The target is a dihydrodipicolinate reductase from Alphaproteobacteria, or possibly one domain of it: MFLTAIIAAATLQSSGMDALLQYDLHVSAPSAEYTVSFHEDGTYSSDVGIHGTWEVVDGELCTTRSTGEHACEALMDVPAEAGTSWTGTNTAGEEVTFTLVER

The starting design is an 85-residue minibinder: SRRERYLKIKEKVKKLAEKLEKYVKEQKKKGTLTSGLADFIFANLDFIMDFLENSNDPDDLEILEKMYKNLEKAYKFAEEKVAAQ

Predicted starting complex, target first:
């Protein structure tokens, strides 16, 4: 399962990566449900085996999967609190719900 | 045993992934799934098949169980998109 596109809800200033480094990201869509962990060493992992590296480039969160797939998404700016939730749309046209969860 | 459960779920994941691939190929050819949606599913199936080829440790059991649940969701999603045509 891909890391779905993260669409920033522009309600707060540009500290979105702080939230992802403090909390896990639960991803829920009709086609898939999984949880992603971002690590300070520039790696990410998940409970579905997806893993790779991340970096922030020009306000975008860019990921490279271990199999080589690369994508960049606008970095969301959300409150860094467990339970914070927002929605986006993936490339398949699904509505995706993202939720910050305790590690 | 955990190894028995691992081998069973690994085979279930493989079979369901192959079934979904066949279904999506058929529906793409018929035009009842868009190329974009079909390619989205194929990319995820490619990842899963690669994971299966490299998995040899029962510590992967829980990941494989989650993959199986997600394959069921993906199959249902594809069927719903076809039915909406």
């Amino acid at each position: 399962m891909f890391l779905t596109a993260i669409i920033a809800a522009a309600t707060l200033q540009s500290s979105g990566m702080d939230a992802l480094l403090q909390y896990d990201l639960h991803v829920s869509a009709p086609s898939a449900e999984y949880t992603v962990s971002f690590h300070e060493d520039g790696t990410y992992s998940s409970d579905v085996g997806i893993h790779g590296t991340w970096e922030v480039v020009d306000g975008e969160l860019c990921t490279t999967r271990s199999t080589g797939e690369h994508a960049c998404e606008a970095l969301m700016d959300v409150p860094a609190e467990a339970g914070t939730s927002w929605t986006g749309t993936n490339t398949a046209g699904e509505e995706v719900t993202f939720t910050l969860v305790e590690r | 045993s955990r190894r028995e459960r691992y081998l069973k779920i690994k085979e279930k994941v493989k079979k369901l992934a192959e079934k979904l691939e066949k279904y999506v190929k058929e529906q793409k050819k018929k035009g009842t799934l868009t190329s974009g949606l079909a390619d989205f599913i194929f990319a995820n199936l490619d990842f899963i098949m690669d994971f299966l080829e490299n998995s040899n440790d029962p510590d992967d059991l829980e990941i494989l169980e989650k993959m199986y649940k997600n394959l069921e969701k993906a199959y249902k999603f594809a069927e719903e998109k076809v039915a909406a045509q």

The site spans target strands and loops. Binder helix 2, which includes positions 37 to 51, meets the target's Met1, Phe2, Gly49, Ile50 and Ala92. Helix 3, which includes positions 63 to 77, lies along the target's Ser31 to Tyr34, Asp47 to Gly49, Ala92 and Glu94.

Every structure and binding verdict here comes from computation, with nothing measured experimentally. Each candidate changes binder residues in the best design so far, called the parent, and is compared with it.

Q: What happens with arginine in place of Lys66, serine for Ala74 and lysine for Phe77?

A: The candidate ranks lower. Arg66 keeps the salt bridge to target Asp47 but leaves Glu33 and Tyr34, while Ser74 hydrogen-bonds to the backbone of target Ser31. Lys77 pairs with target Glu94 but gives up the ring's contact with Ser31 and Ala92. The new polar bonds may not repay the lost packing.

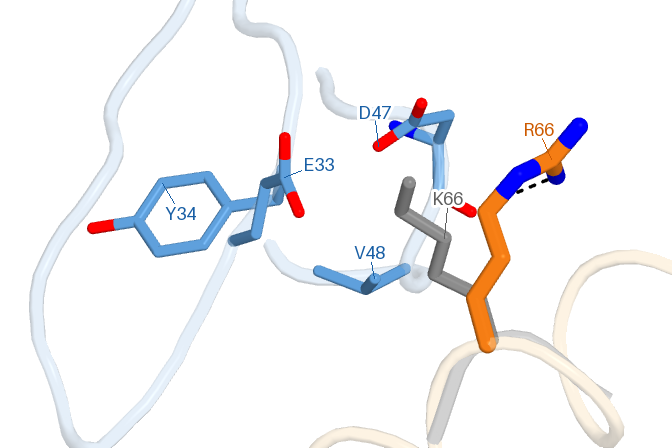
Arginine (orange) in place of Lys66 (gray), with target Glu33, Tyr34, Asp47 and Val48 (blue). Throughout, dashed lines are the polar contacts of just the one model drawn; the text counts only contacts that most of the models share.

Q: How about aspartate in place of Asn44, phenylalanine for Met67, isoleucine for Leu71 and methionine for Phe77?

A: The modelled interaction gets weaker. Asp44 loses asparagine's hydrogen bonds to the backbone of target Met1 and Phe2, plausibly because a carboxylate cannot donate them. Phe67 gains contact with target Val48, but flexible Met77 only grazes the surface the ring covered.

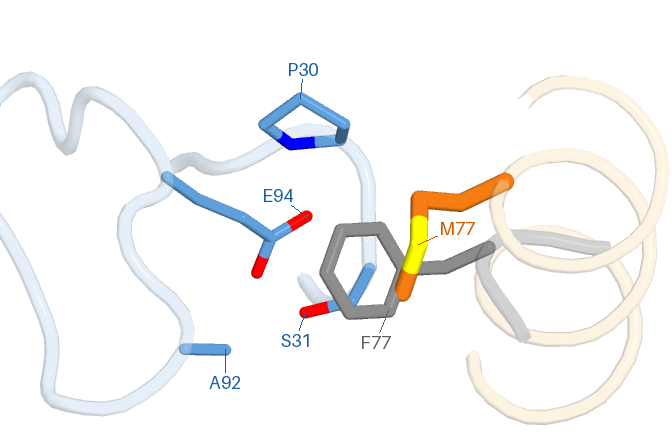
Methionine in place of Phe77, with target Pro30, Ser31, Ala92 and Glu94.

Q: And leucine in place of Phe47, valine for Ile63, arginine for Asn70 and phenylalanine for Leu71?

A: The candidate is far less likely to bind, by the model, and has no reliable placement. Disturbing Phe47 and Ile63 around target Gly49 may matter, as may losing Asn70's bond to the backbone of target Glu33.

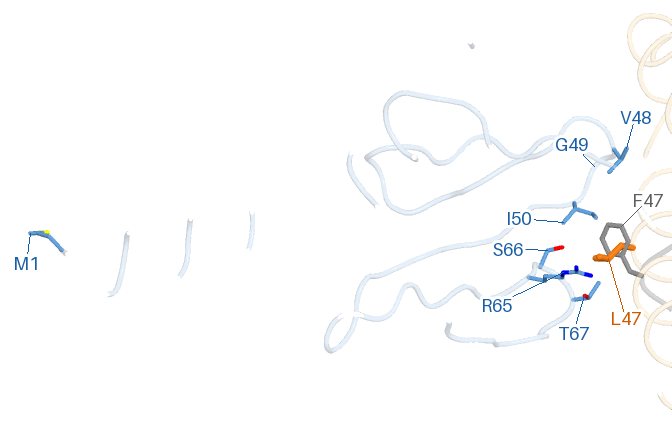
Leucine in place of Phe47, with target Val48, Gly49, Ile50 and Arg65.

Q: What comes of isoleucine in place of Ala43, serine for Phe47 and isoleucine for Met67?

A: The predicted effect is positive, and this becomes the parent. Ile43 reaches target Glu69, where alanine had no lasting contact. Ser47 trades packing against target Gly49 and Ile50 for a hydrogen bond to Arg65, and Ile67 settles against target Val48, which methionine only brushed. Closer fit and a polar partner for the arginine may both help.

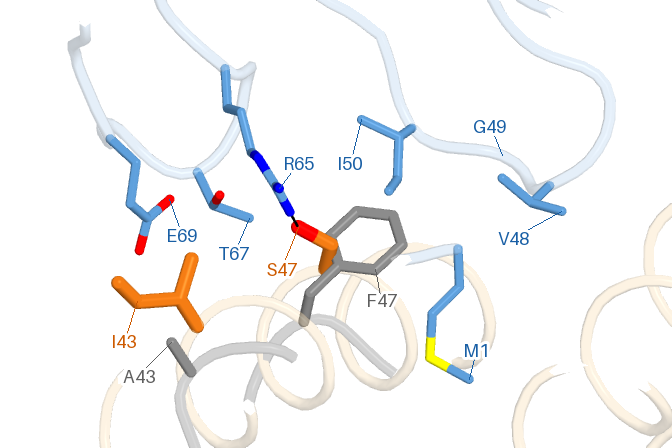
Serine in place of Phe47 and isoleucine for Ala43, with target Ile50, Arg65 and Glu69.

Q: What about alanine in place of Leu37, valine for Ile48, leucine for Phe51 and glutamine for Asn70?

A: This ranks far lower. The smaller Ala37 nearly loses target Ala92, and Leu51 no longer reaches target Gly49. Gln70 keeps the bond to the backbone of target Glu33, so that bond alone seems insufficient.

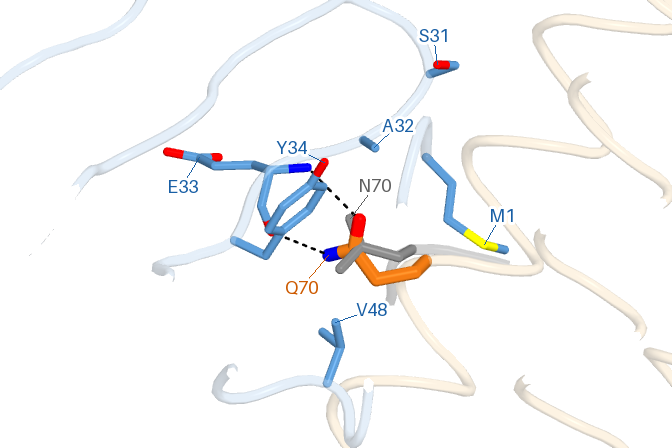
Glutamine in place of Asn70, with target Ala32, Glu33 and Tyr34.

Q: How does leucine in place of Ile67 fare, with tyrosine for Leu71 and aspartate for Phe77?

A: These changes are expected to reduce affinity sharply. Leu67 still meets target Val48, and Tyr71 stays off the interface. Asp77 abandons the ring's contacts for target Pro30 and puts a negative charge beside target Glu94, a likely source of repulsion.

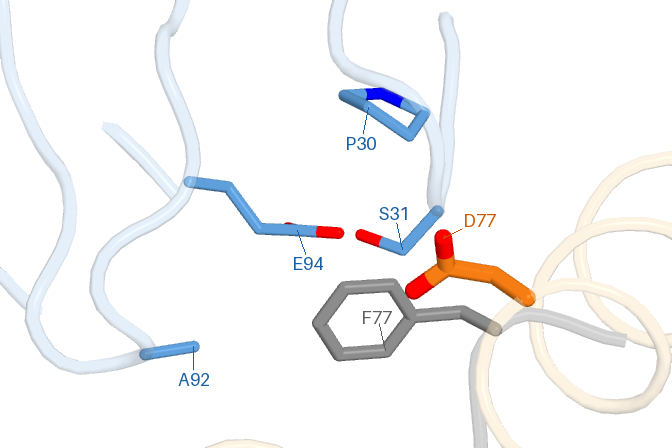
Aspartate in place of Phe77, with target Pro30, Ser31, Ala92 and Glu94.

Q: What follows from leucine in place of Phe40, alanine for Ile43, serine for Asp50 and arginine for Asn70?

A: The modelled interaction gets much weaker. Leu40 keeps target Asn90 but loses Ala92, Ser50 scarcely reaches target Thr67, and Arg70 leaves target Ala32. Ala43 still touches target Glu69 and gains a backbone hydrogen bond with Arg65, but the thinner packing overall may outweigh that.

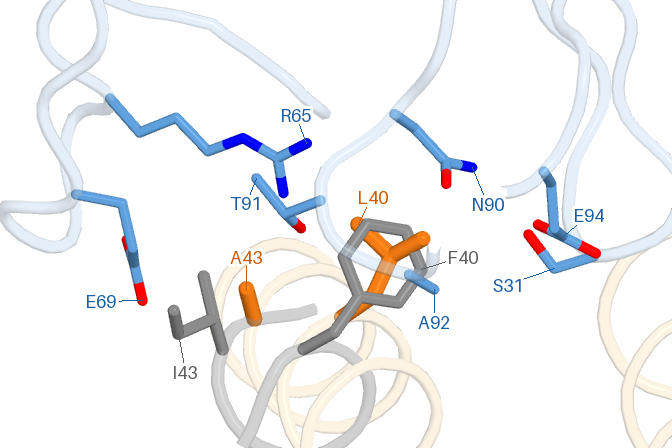
Leucine in place of Phe40 and alanine for Ile43, with target Arg65, Glu69, Asn90 and Ala92.

Q: And alanine in place of Ile41, phenylalanine for Ile43, serine for Asn70 and isoleucine for Phe77?

A: The predicted effect is strongly negative, and the model finds no convincing complex. Positions 43, 70 and 77 all touch the target in the parent, so altered shape at any of them could be responsible.

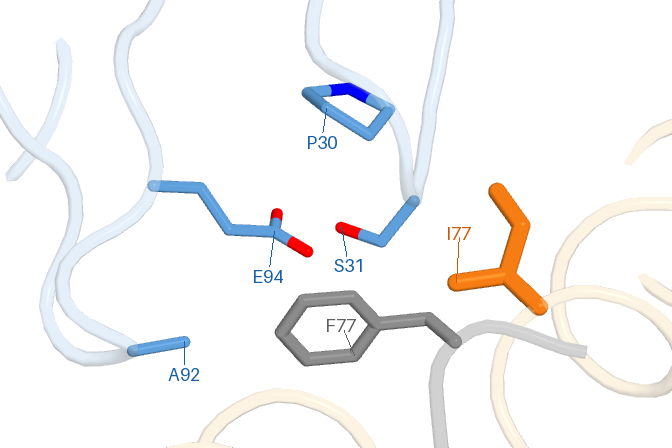
Isoleucine in place of Phe77, with target Pro30, Ser31, Ala92 and Glu94.

Q: What happens with glutamate in place of Gln27 and alanine for Lys29, both in helix 1, plus threonine for Ile41?

A: The candidate ranks about level, and the parent stays. None of these positions holds a lasting target contact before or after, which probably explains the tolerance.

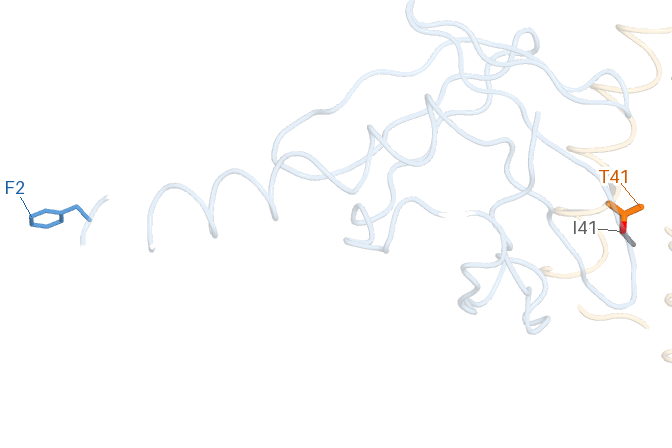
Threonine in place of Ile41, with target Phe2.

Q: How about valine in place of Leu37, threonine for Ile63, methionine for Lys73 and tryptophan for Phe77?

A: This is more likely to bind, by the model, and becomes the parent. Trp77 keeps target Ser31, Ala92 and Glu94, adds Pro30 and hydrogen-bonds to Glu94: indole offers both a broad face and an NH donor. Met73 extends lysine's packing along target Ser31 and Ala32 to Glu33, which now forms a salt bridge with binder Lys69. Together these gains seem to outweigh Val37 loosening from target Ala92 and Thr63 leaving target Asp47.

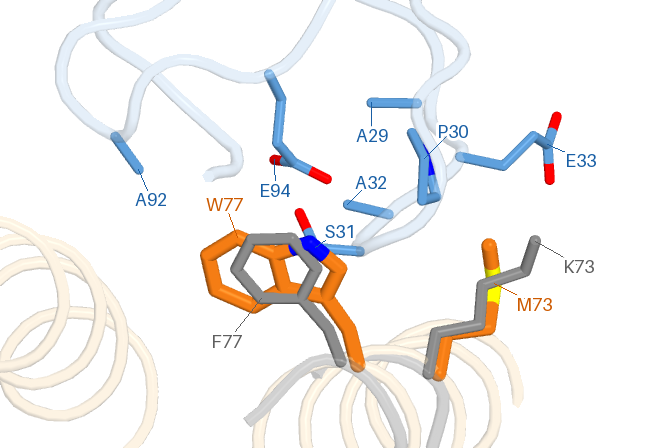
Methionine in place of Lys73 and tryptophan for Phe77, with target Pro30 to Glu33, Ala92 and Glu94.

Q: What about alanine in place of Ile43, phenylalanine for Asn44, arginine for Lys69 and tryptophan for Met73?

A: The candidate ranks much lower. Phe44 touches target Ile50 but loses the parent's contact with Phe2 and hydrogen bond to Arg65. Arg69 drops the salt bridge to target Glu33. Ala43 still meets target Glu69 and Trp73 keeps methionine's partners, so the lost polar links are plausible causes.

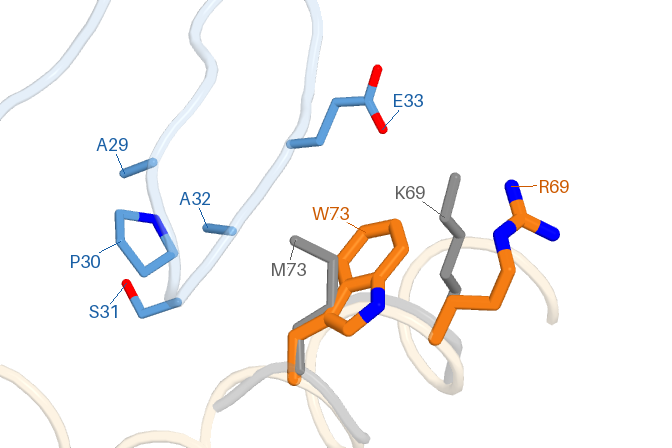
Tryptophan in place of Met73 and arginine for Lys69, with target Ser31, Ala32 and Glu33.

Q: What comes of glutamate in place of Phe40, aspartate for Ser47 and arginine for Lys66?

A: The predicted effect is roughly neutral, so the parent is kept. Glu40 preserves contact with target Asn90 and Ala92 and hydrogen-bonds to Thr91. The binder's new Asp47 forms a salt bridge with target Arg65 and a hydrogen bond with Thr67. However, Arg66 leaves target Val48 and Trp77 loses its bond to target Glu94, perhaps cancelling the gains.

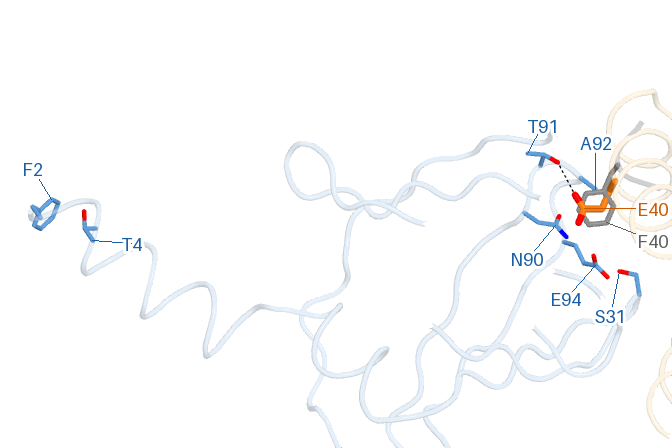
Glutamate in place of Phe40, with target Asn90, Thr91 and Ala92.

Q: And tyrosine in place of Ile43, alanine for Ile67, glycine for Lys69 and tryptophan for Asn70?

A: The modelled interaction gets far weaker. Tyr43 stays against target Glu69, but Ala67 hardly reaches target Val48. Target Glu33 loses both the salt bridge from position 69 and the backbone hydrogen bond from 70. Glycine may also destabilize the helix.

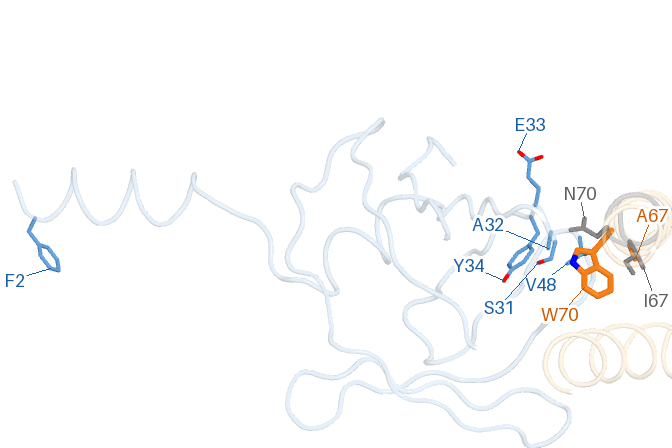
Tryptophan in place of Asn70 and alanine for Ile67, with target Ala32, Glu33 and Val48.

Q: How does isoleucine in place of Asn44 fare, with phenylalanine for Ser47, leucine for Phe51 and glycine for Lys66?

A: The candidate is much less likely to bind, by the model, which cannot place it with confidence. The changes remove the side chains that hydrogen-bond to target Arg65 and pair with target Asp47, probably leaving both charges poorly satisfied.

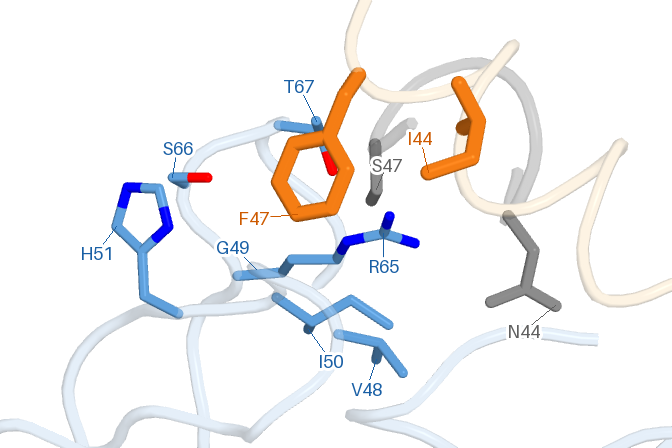
Phenylalanine in place of Ser47 and isoleucine for Asn44, with target Gly49, Ile50 and Arg65.

Q: What follows from arginine in place of Ile43, leucine for Thr63 and arginine for Lys66?

A: The predicted effect is heavily negative. Arg43 leaves target Glu69 to hydrogen-bond with Thr91. Leu63 adds target Gly49, and Arg66 keeps lysine's partners. Losing isoleucine's packing may matter, but the contacts do not account for so large a drop.

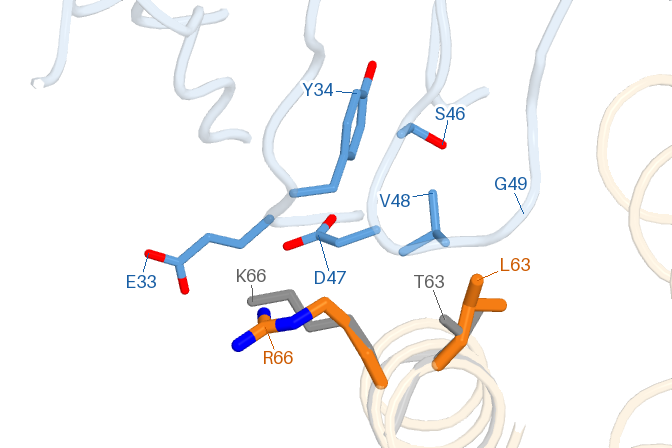
Arginine in place of Lys66 and leucine for Thr63, with target Asp47, Val48 and Gly49.

Q: What happens with valine in place of Ile48, histidine for Ile67, arginine for Met73 and leucine for Trp77?

A: The candidate ranks lower. His67 hydrogen-bonds to the backbone of target Val48. Arg73 bonds to the backbone of target Ala29 and Pro30 and pairs with Glu33, while binder Lys69 loses that salt bridge. Leu77 gives up target Pro30, Ala92 and the Glu94 hydrogen bond, again suggesting that an aromatic ring fits best here.

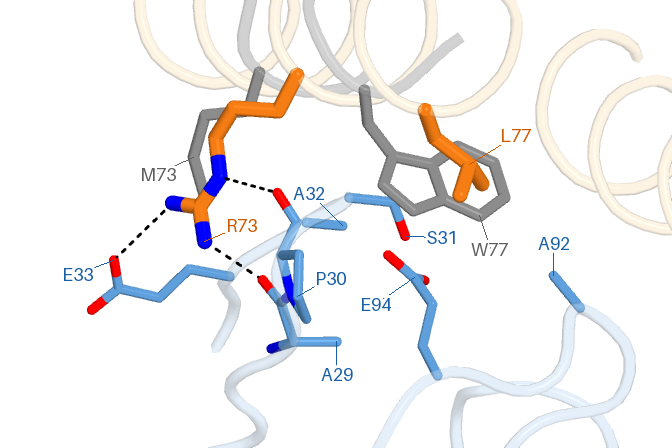
Arginine in place of Met73 and leucine for Trp77, with target Ala29 to Glu33, Ala92 and Glu94.

The best design overall carries Val37, Ile43, Ser47, Thr63, Ile67, Met73 and Trp77. It ranks higher than the start, with a confidently predicted interface: SRRERYLKIKEKVKKLAEKLEKYVKEQKKKGTLTSGVADFIFINLDSIMDFLENSNDPDDLETLEKIYKNLEMAYKWAEEKVAAQ

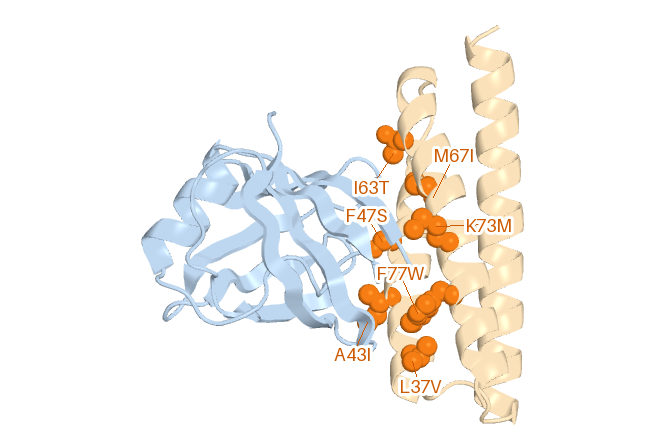
The final complex, with the target pale blue, the binder pale orange and side chains that differ from the start as orange spheres.

So what does this target want? The changes always come in groups, so individual preferences are inferences.

On binder helix 3, the predictions favor a large aromatic at 77, as in the tryptophan spanning target Pro30, Ser31, Ala92 and Glu94. They favor methionine at 73 along target Ser31 to Glu33, and isoleucine at 67 against target Val48. Lys66 and Lys69 complement target Asp47 and Glu33, while Asn70 bonds to the latter's backbone.

On helix 2, they favor isoleucine at 43 against target Glu69, with asparagine at 44 and a small polar residue at 47 facing target Arg65. Phe51 and Asp50 cover target Gly49 and Thr67. Position 40 meets target Asn90 and Ala92 with phenylalanine, though glutamate appears tolerable.

The predictions argue against non-aromatic residues at 77, particularly an acid beside target Glu94, and against replacing Ile43, Asn44 or Asn70. They also discourage giving up close packing merely to add polar bonds.